# Fitting two helices to a polyketide cyclase

A tryptophan sits on a helix of this polyketide cyclase from Intrasporangiaceae, with alanines, valine and leucine stretching away on one side and arginines on the other. Facing this surface is an 84-residue minibinder.

Target: MTPQRFVFHHEWSLPGPAEPVIDALADIEHYPRWWPQVRSVESLDVMSGRARIRSLLPVTLHLVLTREIEDREGGHLRVALDGDLSGWAQWSVATSGEMTTATFDQEVRVAARLSRAATLAPAVLRANHAWMMRQGRHGLAQEITRCR

Starting binder: DELDELLEDYKVIAFLFRHLIVQFYEMAERSYERWEAEGMYEGTEALEDFYAFVELYNEMREAYPGFLRRFEAFKRRYRREKGL

That tryptophan is target W131. The nonpolar stretch runs from A117 to A130, flanked by R116 at one end and R134, R137 and H138 at the other, with loop residues L56 and L57 alongside.

Each candidate mutates the parent sequence, the best binder so far. All structures and outcomes here are computed predictions about the interface, not measurements.

## The loop and the charged edge

The first candidate combines L to F at position 6, L to K at 20 and L to E at 56. Binder L6 rests on target R116 and binder L20 on target L56, while the binder's own L56 grazes A127, A130 and W131. The combination is a large predicted loss for binding. No reliable pose emerges, perhaps because charges now face nonpolar surface.

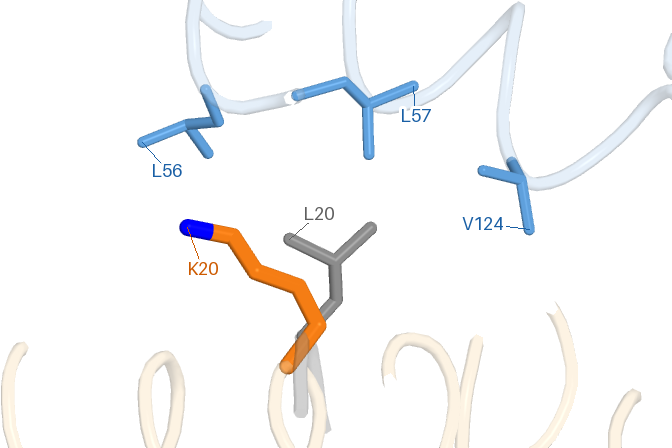
L to K at position 20, overlaid on the parent pose, with the old side chain gray, the new one orange and target L56, L57 and V124 blue. Dashes in these pictures mark polar contacts in a single prediction; only those that persist from model to model count as bonds in the text.

E to R at position 48 replaces a glutamate that skims target R137 and H138. In this model, it appears to leave the binder worse at binding. The binder cannot be placed confidently, and repulsion from the target's arginines is a plausible cause.

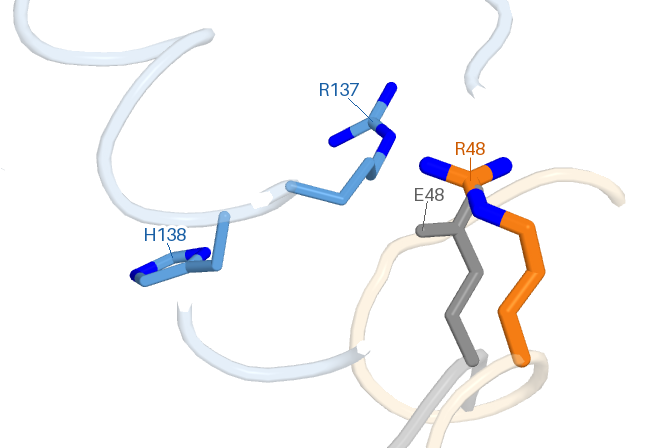
E to R at position 48, beside target R137 and H138.

L to I at position 16 reshapes a side chain lying against target L57. Our model estimates that this boosts binding, and I16 joins the parent sequence. It reaches both L57 and P58, suggesting that its branching suits the loop.

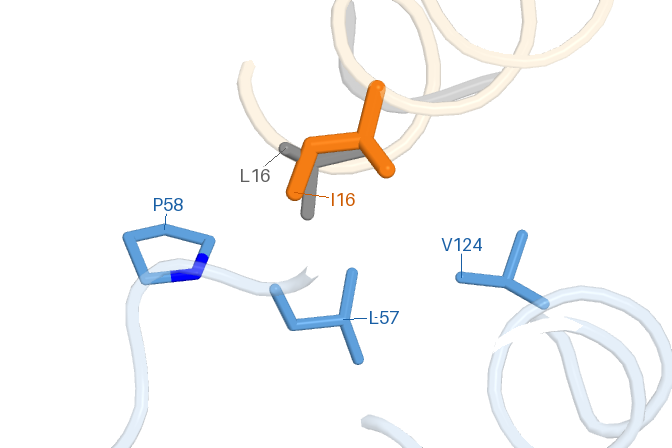
L to I at position 16, with target L57, P58 and V124.

D to E at position 49 lengthens a residue salt-bridged to target R134. The mutation is predicted to be binding-neutral and is not kept. E49 only brushes R134, so that bridge may contribute little here.

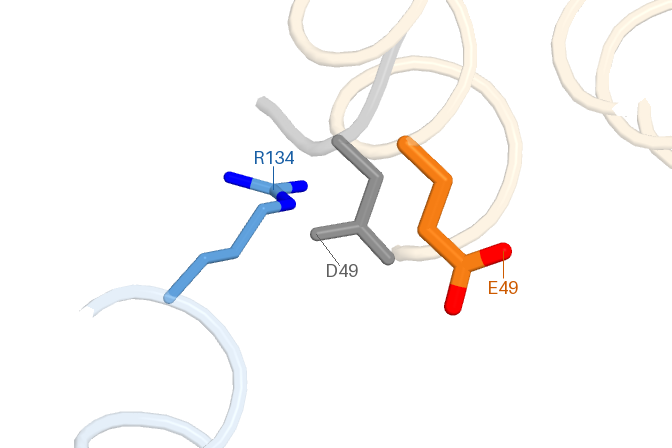
D to E at position 49, beside target R134.

## Around the tryptophan

A to F at position 52 enlarges a residue that scarcely reaches target R134. In this model, the binder appears far better at binding, and F52 is carried forward. The ring lies against target A130, W131 and R134, probably filling space alanine leaves empty. Elsewhere, binder I16 trades target L57 for V124, and binder M27 leaves W131.

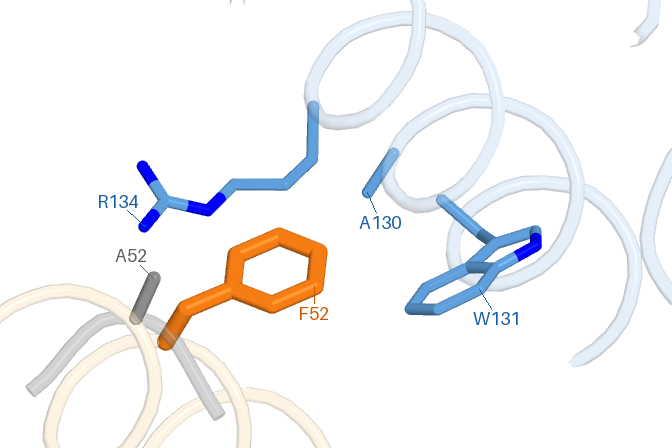
A to F at position 52, with target A130, W131 and R134.

Next come F to W at position 24, D to W at 49, F to N at 52 and M to L at 60. In the parent sequence, F24 touches target L56 and A127, D49 pairs with R134, F52 covers the W131 patch, and M60 meets A123 and V124. Our model estimates that binding diminishes sharply. Both new tryptophans reach W131, but N52 contacts only R134, with a hydrogen bond. Losing the F52 ring may matter, though it is not tested alone.

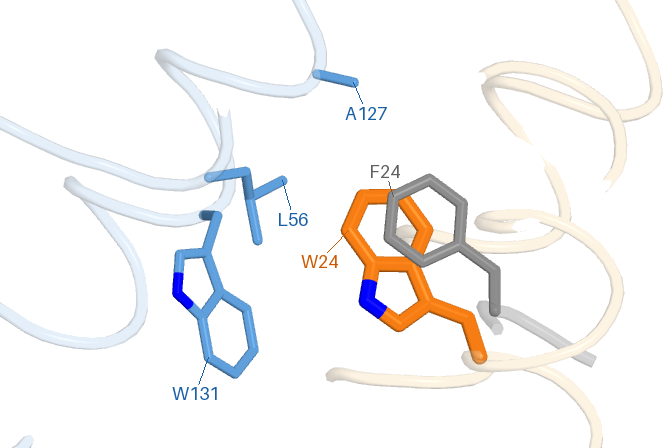
F to W at position 24, with target L56, A127 and W131.

Another candidate makes F to P at position 24, F to Y at 52 and F to L at 53. F24 sits on target L56 and A127, and the other rings both touch W131. This is a large predicted loss for binding, with no dependable pose. Proline may disrupt the first helix, but the other mutations could contribute.

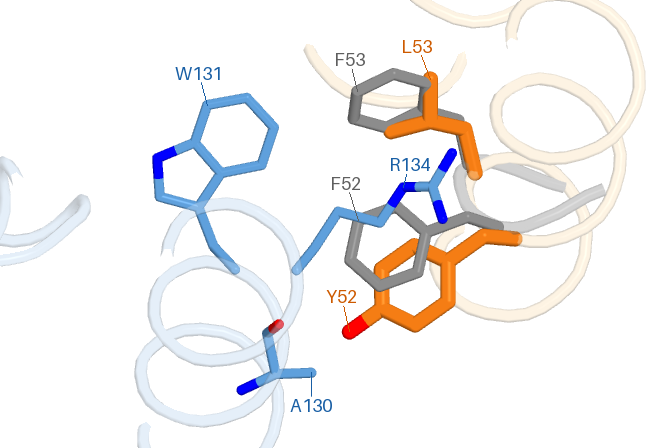
F to Y at position 52 and F to L at 53, overlaid on the parent pose near target A130, W131 and R134.

## From R116 along the nonpolar stretch

D to S at position 9 replaces a residue that leans on target R116 and forms a salt bridge with it. The modelled binder appears no better or worse at binding, so D9 stays. Serine still touches R116, suggesting the charge pair is dispensable.

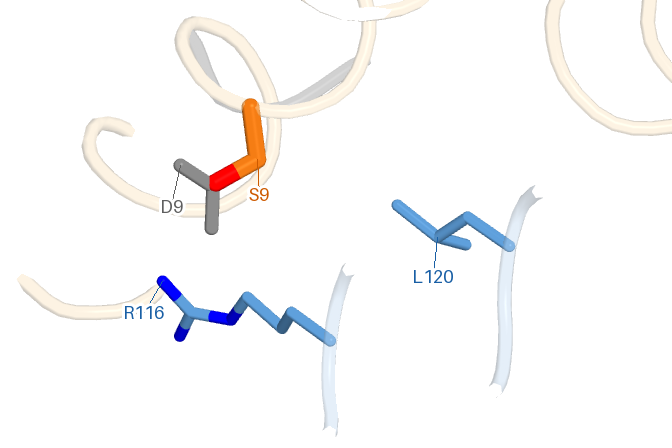
D to S at position 9, with target R116 and L120.

I to N at position 13 alters a contact with target L120. Our model estimates that this diminishes binding. N13 meets A121 instead, and its polar amide is probably a poor match for these nonpolar neighbors.

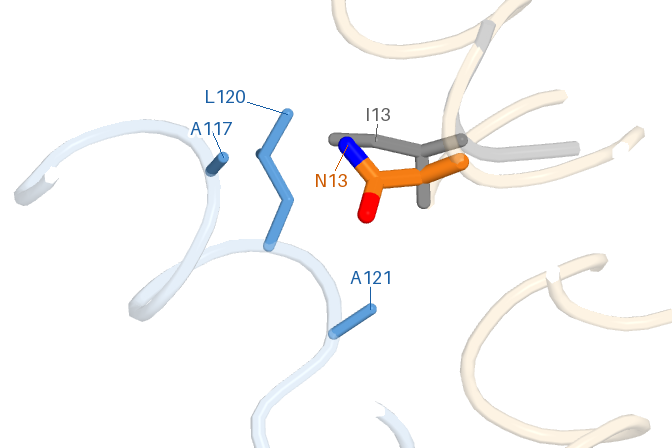
I to N at position 13, with target A117, L120 and A121.

The next candidate has E to K at position 5, Y to W at 10, F to L at 17 and F to I at 67. Binder E5 grazes target R116, Y10 and F67 touch L120, and F17 covers A121 and V124. Together they are a large predicted loss for binding. K5 has no stable partner, W10 keeps L120, L17 keeps only V124, and I67 moves to A121. Poorer packing is plausible, with no single mutation identifiable as the cause.

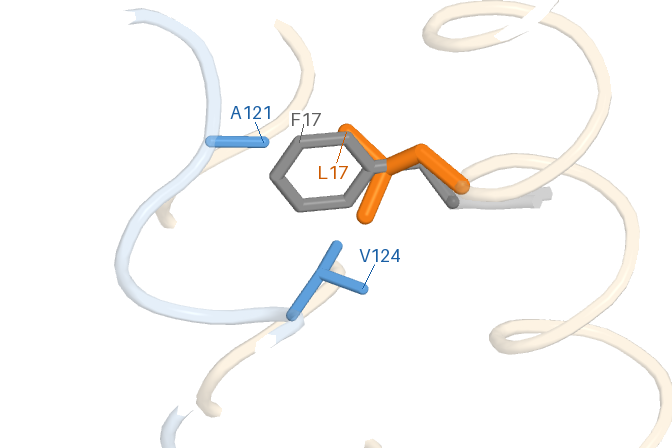
F to L at position 17, with target A121 and V124.

F to W at position 67 enlarges the ring resting on target L120. In this model, it leaves the binder far worse at binding. W67 hydrogen-bonds to the L120 backbone, which apparently cannot make up for the lost nonpolar fit.

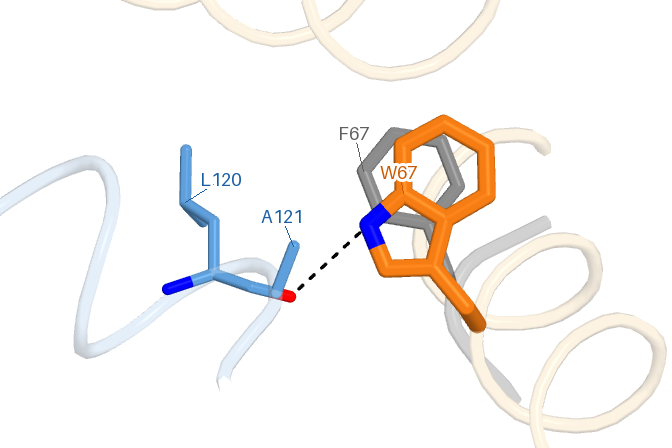
F to W at position 67, with target L120 and A121.

F to D at position 17 puts an acid where a ring covers target A121 and V124. Our model estimates a steep drop in binding. D17 finds no lasting contact, the pose shifts, and binder L6 and Y10 lose their contacts with R116 and L120. The likely problem is the cost of burying a charge.

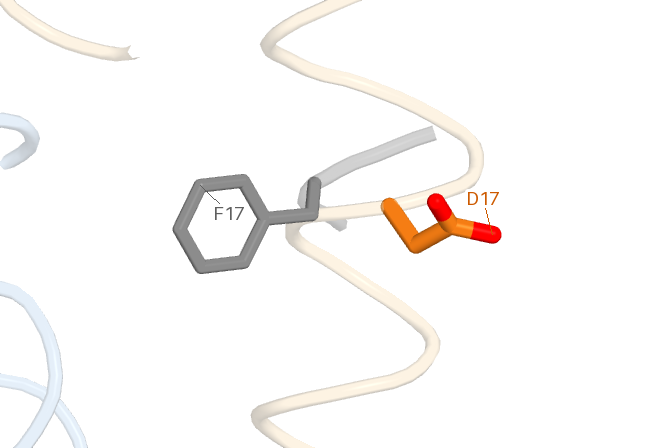
F to D at position 17, with the parent binder overlaid on the new pose.

L to I at position 6 comes with Y to K at 10, L to K at 56 and F to Y at 67. The original residues touch target R116, L120, A127 and L120, respectively. The set is a large predicted loss for binding. The binder shifts, and of the new residues only K56 holds a steady contact, with A127. Disturbed packing around L120 may be partly responsible.

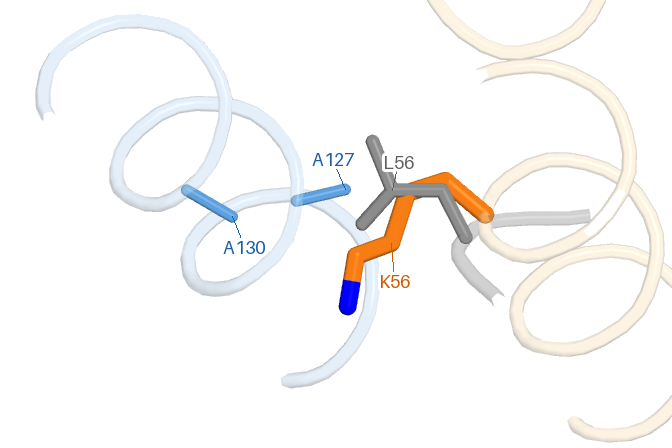
L to K at binder position 56, with target A127 and A130.

## Across the helix face

Here the mutations are L to E at position 6, L to Y at 20, E to D at 45 and M to Y at 60. Beforehand, L6 touches target R116, L20 skims target L56 and V124, E45 hydrogen-bonds to H138, and M60 meets A123 and V124. The modelled binder appears far worse at binding. Yet E6 keeps R116, Y20 hydrogen-bonds to the backbone of target L56, D45 pairs with R137, and Y60 adds A127. These contacts do not explain the result.

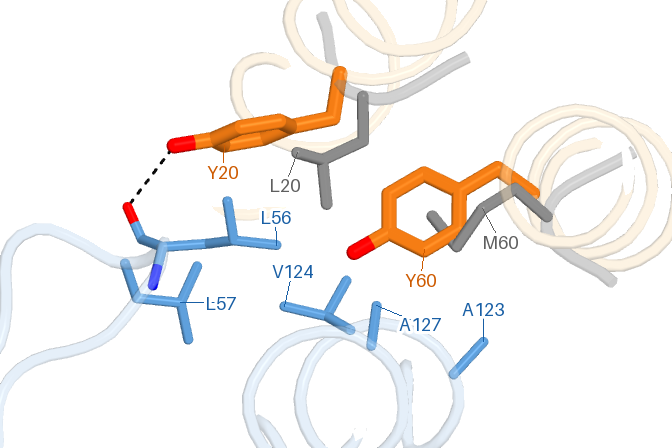
M to Y at position 60 and L to Y at 20, with target L56, L57, A123, V124 and A127.

F to L at position 24 shrinks a side chain spanning target L56 and A127. Our model estimates that this diminishes binding. L24 hardly reaches target L56 and misses A127, so it seems too short to connect loop and helix.

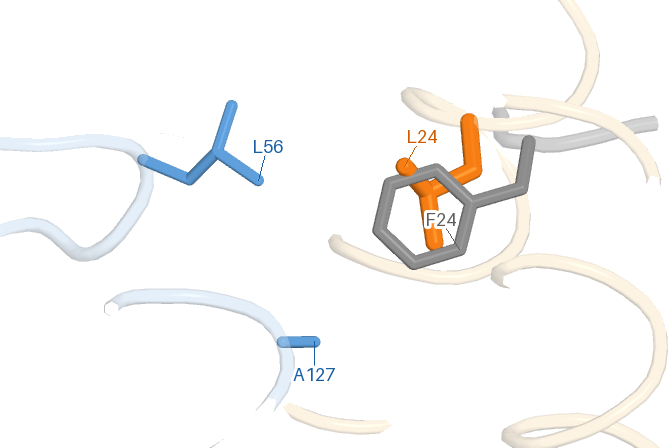
F to L at position 24, with target L56 and A127.

F to Y at position 17 arrives with E to Q at 48 and P to A at 65. F17 covers target A121 and V124, E48 now forms salt bridges with R134 and R137, and P65 has no stable target partner. The trio is a predicted gain for binding and enters the parent sequence. Y17 preserves the ring's contacts, Q48 merely brushes R134, and binder F67 leaves L120. Replacing proline might steady the second helix, but the effects cannot be separated.

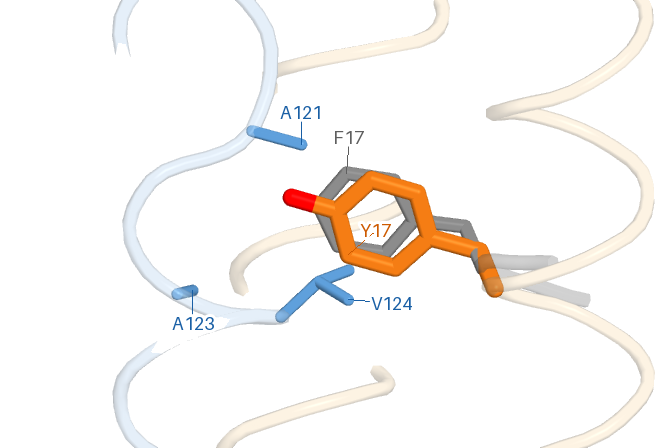
F to Y at position 17, with target A121, A123 and V124.

Another candidate combines I to L at position 13, F to G at 15, H to F at 19 and F to H at 53. I13 touches target L120 and A121, F53 touches W131, and neither F15 nor H19 holds a steady contact. In this model, the binder appears better at binding, and all four are kept. L13 adds A117, G15 stays out of contact, F19 grazes target L56, and H53 hydrogen-bonds to W131. Binder F24 also reaches W131, so the benefit may be spread over several positions.

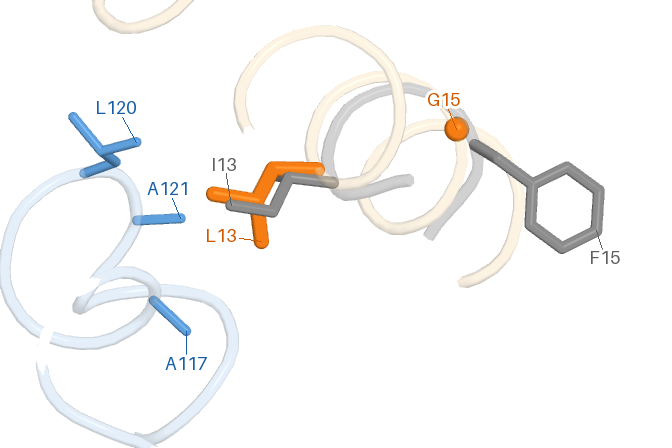
I to L at position 13 and F to G at 15, with target A117, L120 and A121.

## What the target wants

That candidate is the best overall, with predicted binding far better than the starting design's.

Final binder: DELDELLEDYKVLAGIYRFLIVQFYEMAERSYERWEAEGMYEGTEALQDFYFHVELYNEMREAYAGFLRRFEAFKRRYRREKGL

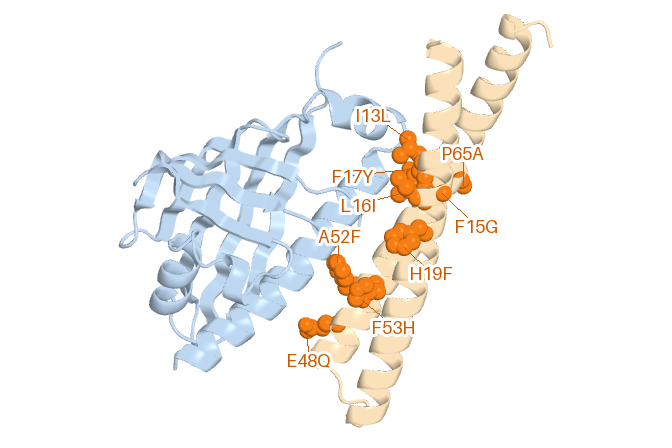
The final complex, with the target pale blue, the binder pale orange and side chains that differ from the start as orange spheres.

The predictions favor a broad nonpolar face. Phenylalanine at binder position 52, against target A130, W131 and R134, gives the clearest single gain. Position 24 does best with phenylalanine spanning loop and helix, 17 with an aromatic ring over A121 and V124, 13 with leucine or isoleucine, and 16 with isoleucine. Binder L6, Y10, L20, M27, L56 and M60 complete the face, and H53 offers W131 a hydrogen bond, though none of these is tested alone.

At the edges, binder D9, E45 and D49 pair with target arginines, although losing the salt bridge at 9 or 49 makes little predicted difference. The predictions argue against asparagine at 13, aspartate at 17, leucine at 24, arginine at 48 and tryptophan at 67. On this target, they favor preserving the nonpolar fit over adding polar contacts at its expense.